Side-chain substitutions in a minibinder against translation initiation factor IF-1

The target was translation initiation factor IF-1: MSKSEVIEVEAQVVQALPNTMFRCEFELGGKKHMVLTHIAGRLRKNFIRILPGDNVRLELSPYDLTRGRITRRL

The starting design was a 74-residue minibinder: SLEIELREAQTILRRLKEGKKMLEARFEREKAAGLLSDEEIEEYESRLEAWSLMIALFKRRIARYKALVAAQNQ

Co-folded model of the target and the binder:
């Protein structure tokens, strides 16, 4: 199965964590859902800074919606 | 294309349903074994709610794509 089978959501970064990880929130059904994320290698290679308050695009696994990967700063 | 996007959404929906069933089975197993605090039960319930909301989102998306494909093929 290809990696195109991930769920894309827009979220806001709430907290920066060690090792280029971030706690993010997205809204669904009027409620906020927390996601623990790491930055995609492409963003790291291009020196893209991610800061609390930023809007980002995440990829979530259908098998674990509490974890994701930041693929773009919006 | 719309047809490709529809097929991808259908695949994601199947995987979301699978993921929810797996989380439900784990929750039932751990709860029956007496392994969960009240806080852990609330966390499972919050995660299951997020799954249910995401499933509903993809059901609506699939219905919209089907309508668009039907309009395209008129």
């Amino acid at each position: 199965m290809s990696k195109s089978e991930v769920i894309e959501v827009e979220a806001q970064v709430v907290q920066a964590l060690p090792n280029t990880m971030f706690r993010c929130e997205f809204e669904l059904g009027g409620k906020k859902h927390m996601v623990l994320t790491h930055i995609a290698g492409r963003l790291r290679k291009n020196f893209i800074r991610i800061l609390p308050g930023d809007n980002v695009r995440l990829e979530l696994s259908p098998y674990d919606l509490t974890r994701g990967r930041i693929t773009r700063r919006l | 294309s719309l047809e490709i996007e529809l097929r991808e959404a259908q695949t994601i929906l199947r995987r979301l349903k699978e993921g929810k069933k797996m989380l439900e089975a784990r929750f039932e197993r751990e709860k029956a074994a007496g392994l969960l605090s009240d806080e852990e039960i609330e966390e499972y319930e919050s995660r299951l709610e997020a799954w249910s909301l995401m499933i509903a989102l993809f059901k609506r998306r699939i219905a919209r794509y089907k309508a668009l494909v039907a309009a395209q093929n008129q």

The site combined hydrophobic target residues (Ile7, Phe26 and Leu28 on strands, Pro62 and Leu65 in a loop) with more polar ones, including Glu5, Lys31, His33, Tyr63 and Asp64. Two binder helices faced it, the first around positions 12 to 22 and the second around 47 to 58. All structures and binding effects described here were computed, not measured. Each variant was made from the best design so far, called the template.

The first variant changed Leu16 to Tyr and Ala50 to Thr. Leu16 had rested against target Ile7, Pro62 and Leu65, and Ala50 against target His33. With these substitutions applied, binding was predicted to go down. No reliable complex emerged, and neither change could be blamed alone.

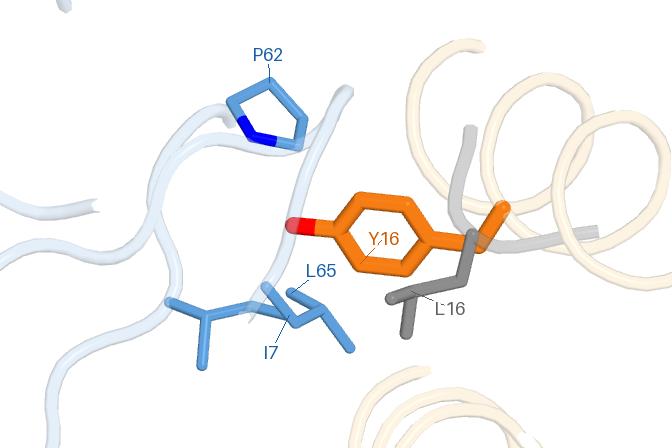
Leu16 to Tyr, with the old side chain gray, the new one orange, and target Ile7, Pro62 and Leu65 blue. Throughout, dashed lines are the polar contacts of just the one model drawn; the text counts only contacts that most of the models share.

Trp51 to Glu came with Phe58 to Val. Trp51 had lain along the target loop from Pro62 to Leu65, and Phe58 had touched target Ile7. Predicted binding worsened. The binder's placement was uncertain, perhaps because losing both rings removed too much hydrophobic surface.

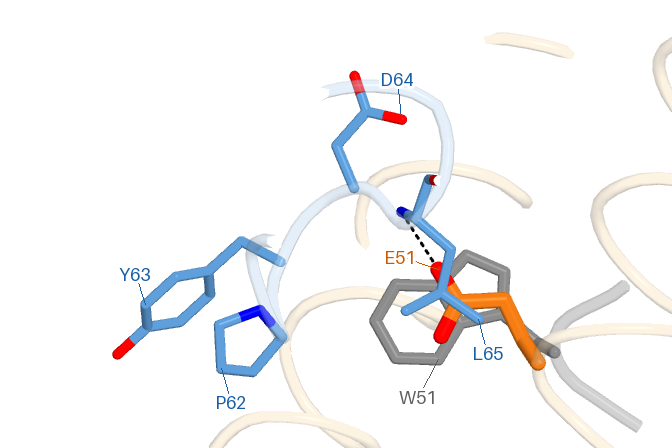
Trp51 to Glu beside target Pro62, Tyr63, Asp64 and Leu65.

Trp51 to Lys, at the same loop, was paired with Leu53 to Ile, where leucine had met target Leu28 and Gly29. There was reason to expect weaker binding. No dependable arrangement was found to show whether the new charge or the altered branching mattered.

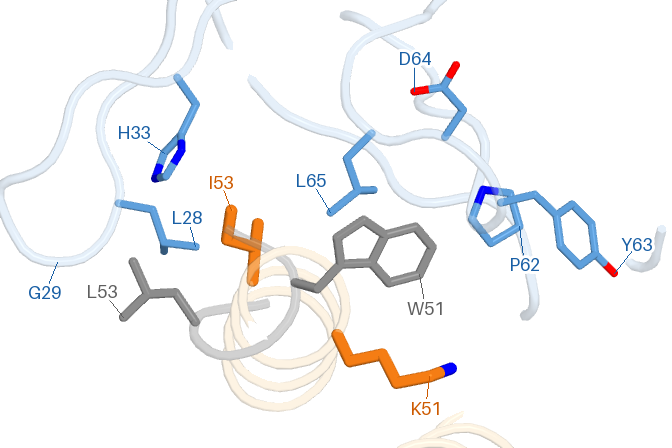
Leu53 to Ile and Trp51 to Lys near target Leu28, Gly29 and Pro62 to Leu65.

Ala50 to Leu enlarged a second-helix side chain that had reached only target His33. Versus the template, this variant was predicted to be a much stronger binder. Leu50 kept His33 and added target Phe26 and Leu65, suggesting that it filled a hydrophobic space a methyl group could not. This variant became the template.

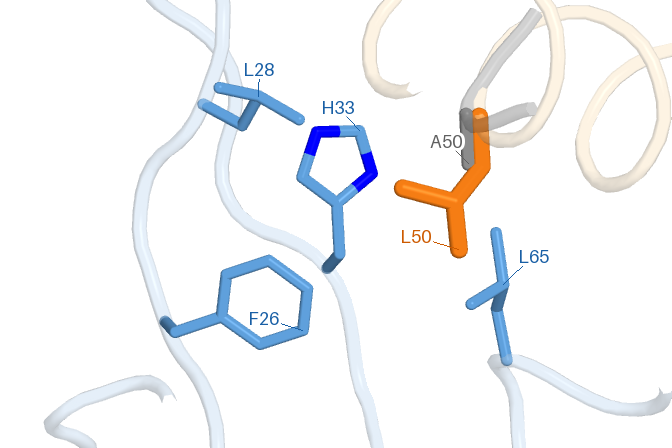
Ala50 to Leu among target Phe26, Leu28, His33 and Leu65.

Thr11 to Asp altered a first-helix residue that had only grazed target Ser4. With this substitution, binding was expected to fall. Asp11 remained just as marginal, and binder Arg15 gained a hydrogen bond to target Tyr63, so the contacts did not explain the loss.

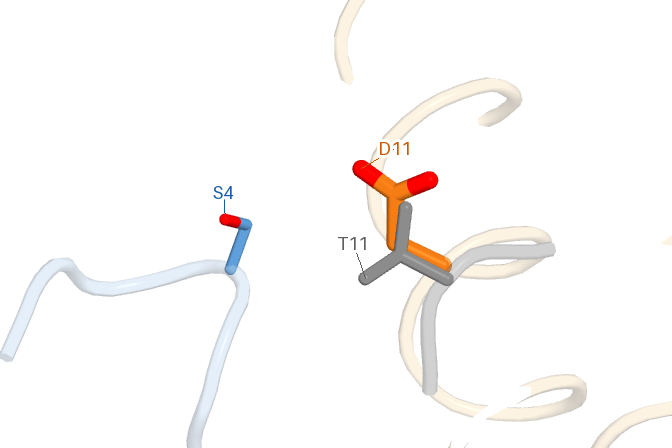
Thr11 to Asp beside target Ser4.

The next variant combined Glu8 to His, Arg15 to Leu and Leu50 to Gln. Glu8 had touched target Ser4, while Arg15 had formed a salt bridge with target Glu5 and leaned on Pro62 and Tyr63. Leu50 had sat among target Phe26, His33 and Leu65. Computed binding worsened sharply, leaving no trustworthy complex. Removing the bridging charge and putting an amide in a hydrophobic space were both plausible costs.

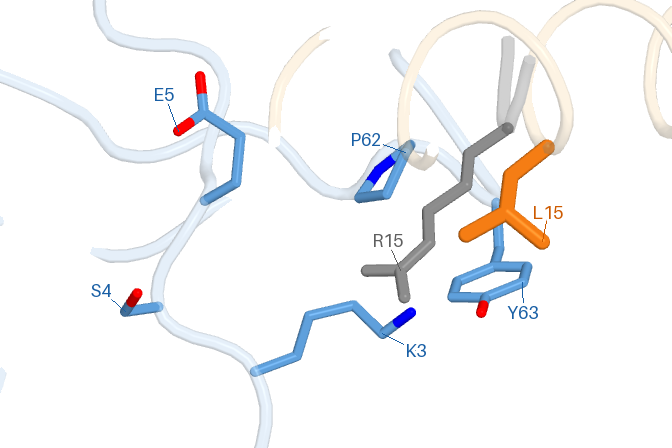
Arg15 to Leu near target Glu5, Pro62 and Tyr63.

Leu16 to Phe, made alone, replaced the side chain lying between target Ile7, Pro62 and Leu65. There was reason to expect far weaker binding. The binder could not be placed reliably. Phenylalanine is also hydrophobic, so the likely problem was the bulk and flat shape of its ring, consistent with the earlier tyrosine variant.

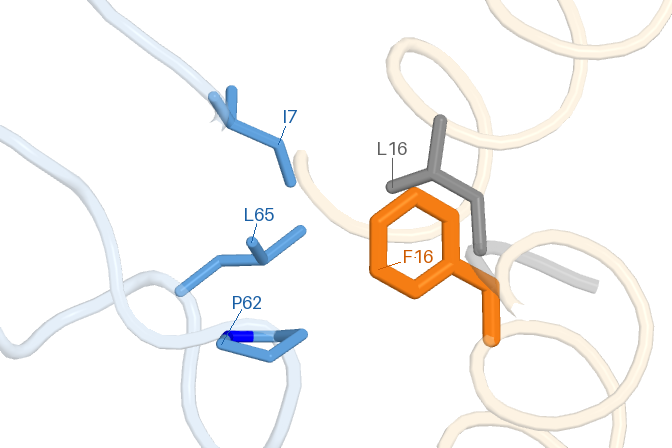
Leu16 to Phe among target Ile7, Pro62 and Leu65.

Leu50 to Ala was combined with Trp51 to Arg. Leu50 had contacted target Phe26, His33 and Leu65. In this template, Trp51 had hydrogen-bonded to the backbone of target Pro62 and covered Tyr63, Asp64 and Leu65. Against the template, the variant was modelled as the weaker binder. Arg51 bonded to the Pro62 and Tyr63 backbones, but Ala50 kept only His33. Binder Thr11 picked up target Glu5, while binder Arg15, Leu53 and Met54 lost packing against target Glu5, Gly29 and Leu65, respectively. The lost packing probably outweighed the extra hydrogen bonding.

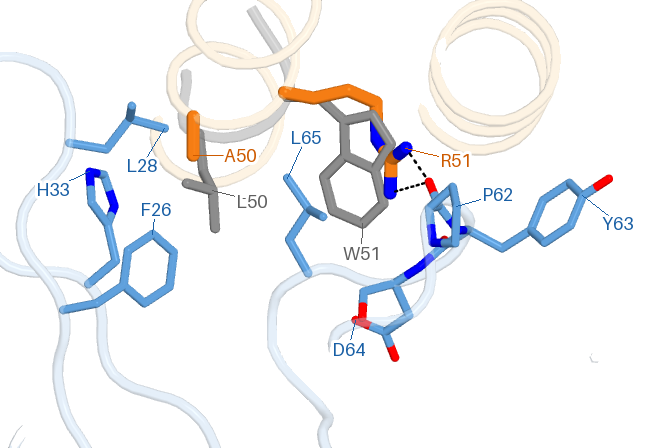
Trp51 to Arg and Leu50 to Ala near target Phe26, His33, Pro62, Tyr63 and Leu65.

Arg15 to Asn, Leu16 to Phe and Glu49 to Leu were made together. Arg15 and Glu49 had formed salt bridges with target Glu5 and Lys31, and Leu16 had nestled against target Ile7, Pro62 and Leu65. With all three applied, predicted binding dropped steeply. No clear binding mode remained. Phe16 had been damaging alone, so the value of the salt bridges could not be judged.

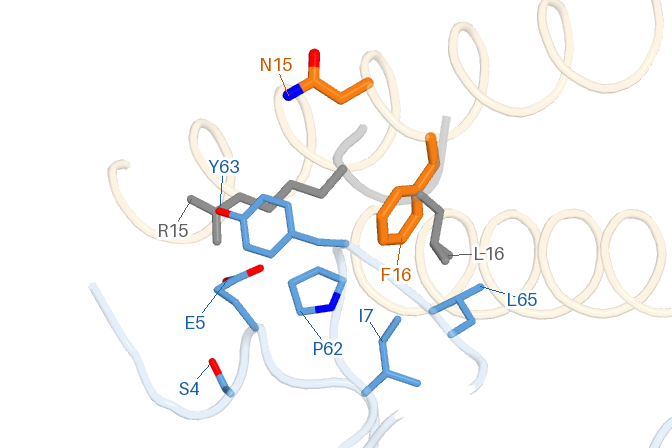
Leu16 to Phe and Arg15 to Asn near target Glu5, Ile7, Pro62 and Tyr63.

Another variant carried Arg15 to Gly, Leu16 to Lys and Leu53 to Lys. Arg15 and Leu16 had shared target Pro62, and Leu53 had covered target Leu28 and Gly29. Modelled binding worsened greatly, and the complex was poorly defined. Glycine tends to destabilize helices and lysine is costly to bury, so any of the three could have contributed.

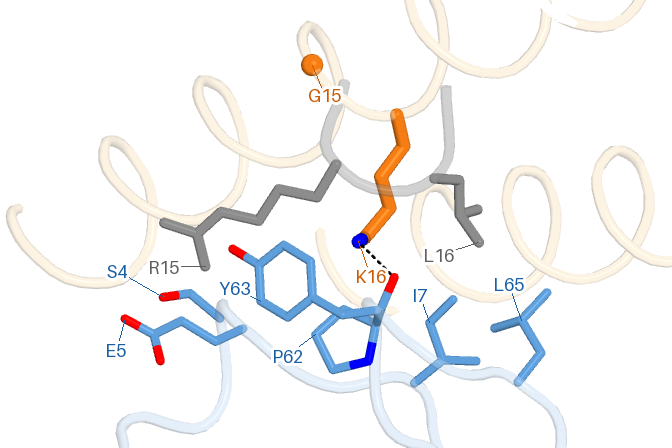
Leu16 to Lys and Arg15 to Gly near target Glu5, Ile7, Pro62 and Leu65.

Ile12 to Tyr accompanied Leu50 to Ile. Ile12 had touched target Ile7, and Leu50 had reached target Phe26, His33 and Leu65. There was reason to expect much weaker binding. With no reliable structure, the causes were conjectural: tyrosine may have crowded Ile7, or isoleucine, which branches nearer the backbone, may have fitted less well than leucine.

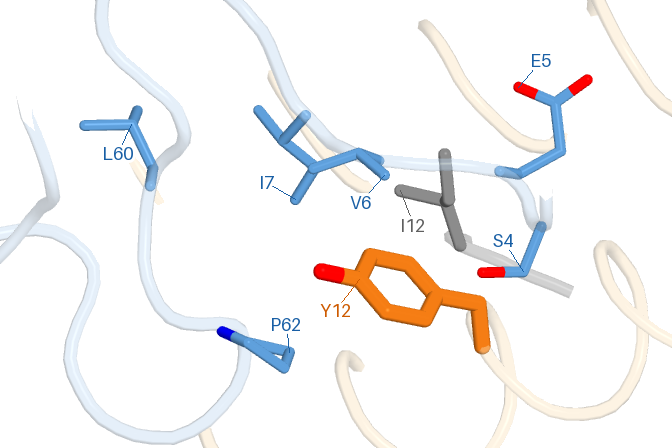
Ile12 to Tyr near target Ser4, Ile7 and Pro62.

Glu18 to Leu, Glu49 to Gln and Phe58 to Leu followed. The original residues had supplied, in order, a hydrogen bond to target Tyr63, a salt bridge to Lys31 and packing against Ile7. Versus the template, this was predicted to be a far weaker binder. Its position on the target was unresolved, possibly because several separate supports were weakened at once.

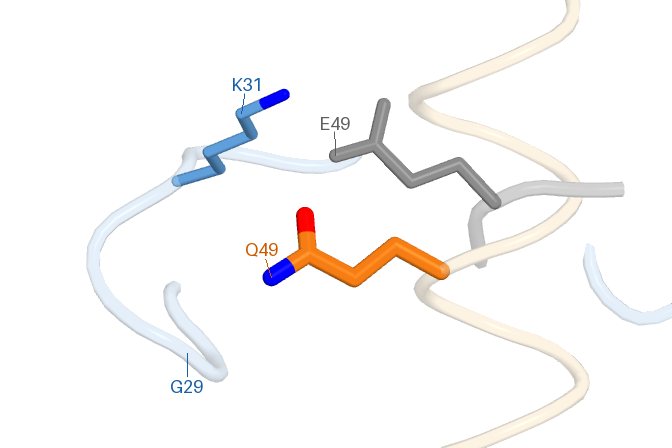
Glu49 to Gln beside target Gly29 and Lys31.

Ile12 to Trp and Leu53 to Glu replaced one residue lying against target Ile7 and another against target Leu28 and Gly29. With this pair applied, binding was expected to go down markedly. No convincing complex formed. An oversized ring at 12 would fit the tyrosine result there, although a charge beside Leu28 could equally have hurt.

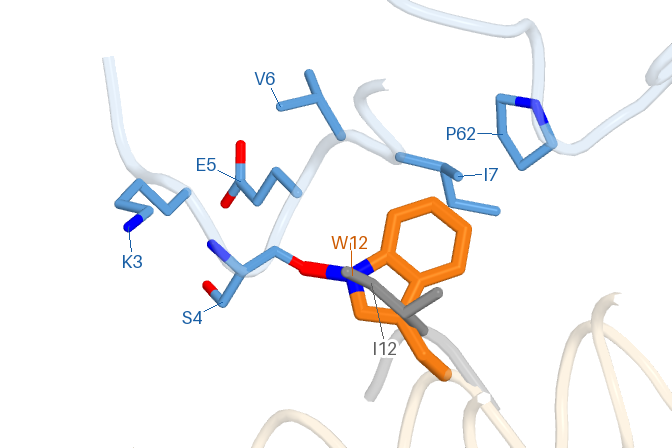
Ile12 to Trp near target Ser4, Glu5, Ile7 and Pro62.

Leu50 to Met exchanged the branched side chain touching target Phe26, His33 and Leu65 for a flexible, unbranched one. Predicted binding worsened. Met50 retained His33 and Leu65 but missed Phe26, supporting the inference that reaching this ring was part of leucine's advantage.

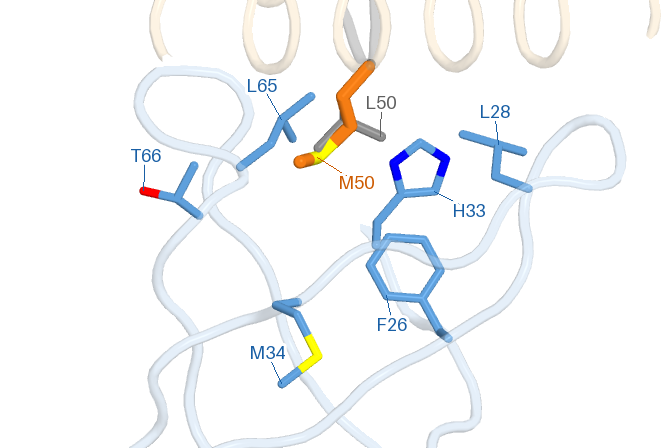
Leu50 to Met among target Phe26, Leu28, His33 and Leu65.

Glu18 to Asp, Leu50 to Pro and Leu57 to Arg came next. Glu18 had hydrogen-bonded to target Tyr63, Leu50 had occupied the space by target Phe26, and Leu57 had only brushed target Leu28. There was reason to expect weaker binding. Arg57 bonded to the backbone of target Glu27, but the shorter Asp18 scarcely reached Tyr63 and Pro50 touched only target His33. Binder Glu49 and Met54 also lost packing against target Lys31 and Leu65, respectively, perhaps because proline disturbed the second helix.

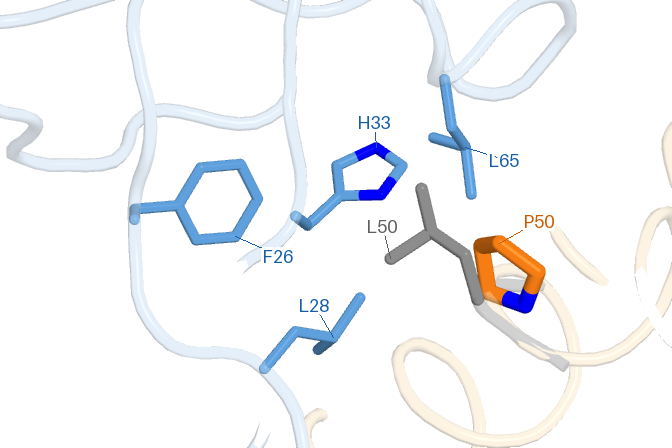
Leu50 to Pro among target Phe26, Leu28, His33 and Leu65.

Glu8 to Asp was paired with Trp51 to Gln. Glu8 had touched target Ser4, and Trp51 had bonded to the target Pro62 backbone while covering Tyr63, Asp64 and Leu65. Versus the template, this variant was predicted to be the stronger binder. Asp8 still touched Ser4, and Gln51 kept the hydrogen bond while packing only against Leu65. Like tryptophan, glutamine offers an NH donor, so the large ring appeared dispensable. The contacts did not reveal which substitution brought the gain, and both passed into the new template.

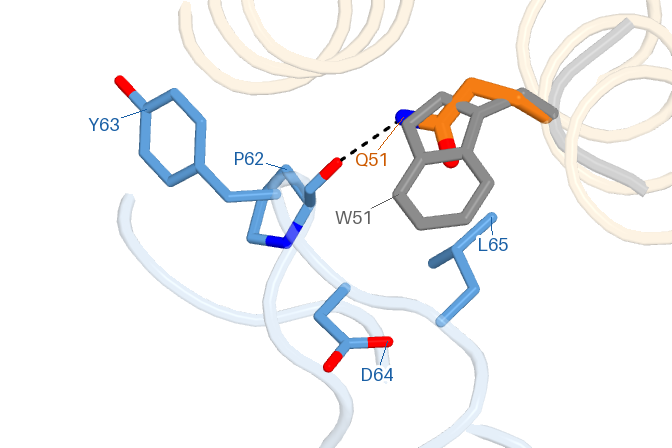
Trp51 to Gln beside target Pro62, Tyr63, Asp64 and Leu65.

Arg15 to Lys, Gly19 to Ala and Lys21 to Ala all fell in the first helix. In this template Arg15 had lain against target Glu5, Pro62 and Tyr63 without a salt bridge, Gly19 had skimmed Pro62 and Tyr63, and Lys21 had made no lasting contact. With these applied, predicted binding went up. Lys15 kept Pro62 and Tyr63 and hydrogen-bonded to the backbone of target Ser4. Ala19 settled against Tyr63, Ala21 still had no regular partner, and the binder's own Glu5 gained a salt bridge to target Lys3. Replacing glycine may also have steadied the helix, but no substitution was isolated. All three were kept.

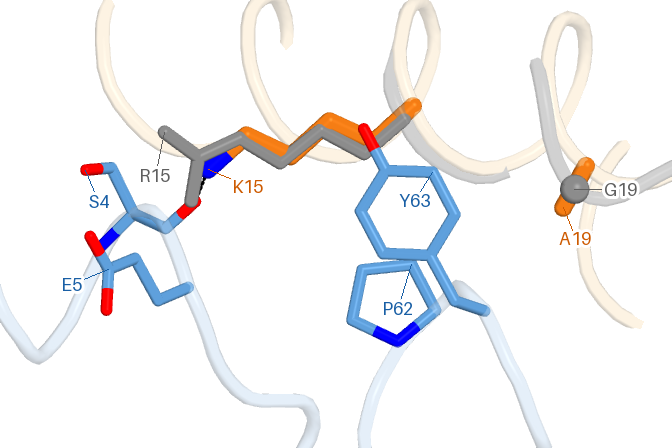
Arg15 to Lys and Gly19 to Ala near target Ser4, Glu5, Pro62 and Tyr63.

That variant was the best overall, with a confidently modelled interface and far better predicted binding than the start. It carried Asp8, Lys15, Ala19, Ala21, Leu50 and Gln51: SLEIELRDAQTILRKLKEAKAMLEARFEREKAAGLLSDEEIEEYESRLELQSLMIALFKRRIARYKALVAAQNQ

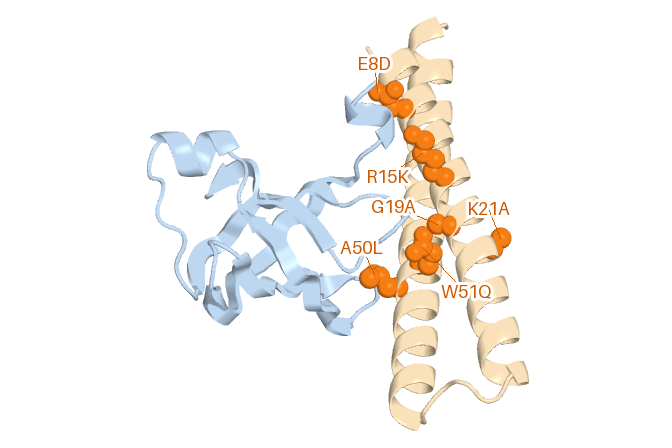
The final complex, with the target pale blue, the binder pale orange and side chains that differ from the start as orange spheres.

The predictions favored a closely fitted hydrophobic core. The clearest preferences were leucine at binder position 50, reaching target Phe26, His33 and Leu65, and leucine at 16, against target Ile7, Pro62 and Leu65. Binder Ile12, Leu53, Met54 and Phe58 completed the cover over target Ile7, Phe26 and Leu28, though none was tested alone.

Around that core, the favored design placed hydrogen-bond donors at 15 and 51 against the target backbone, with Glu18 and a small Ala19 against target Tyr63. Binder Glu5, Arg47 and Glu49 paired with the opposite charges of target Lys3, Asp64 and Lys31. The predictions disfavored an aromatic ring at 16, alanine or methionine at 50, and aspartate at 11. On the weaker evidence of combined substitutions, they also argued against large rings at 12, charges at 16, 51 or 53, and proline or polar side chains at 50.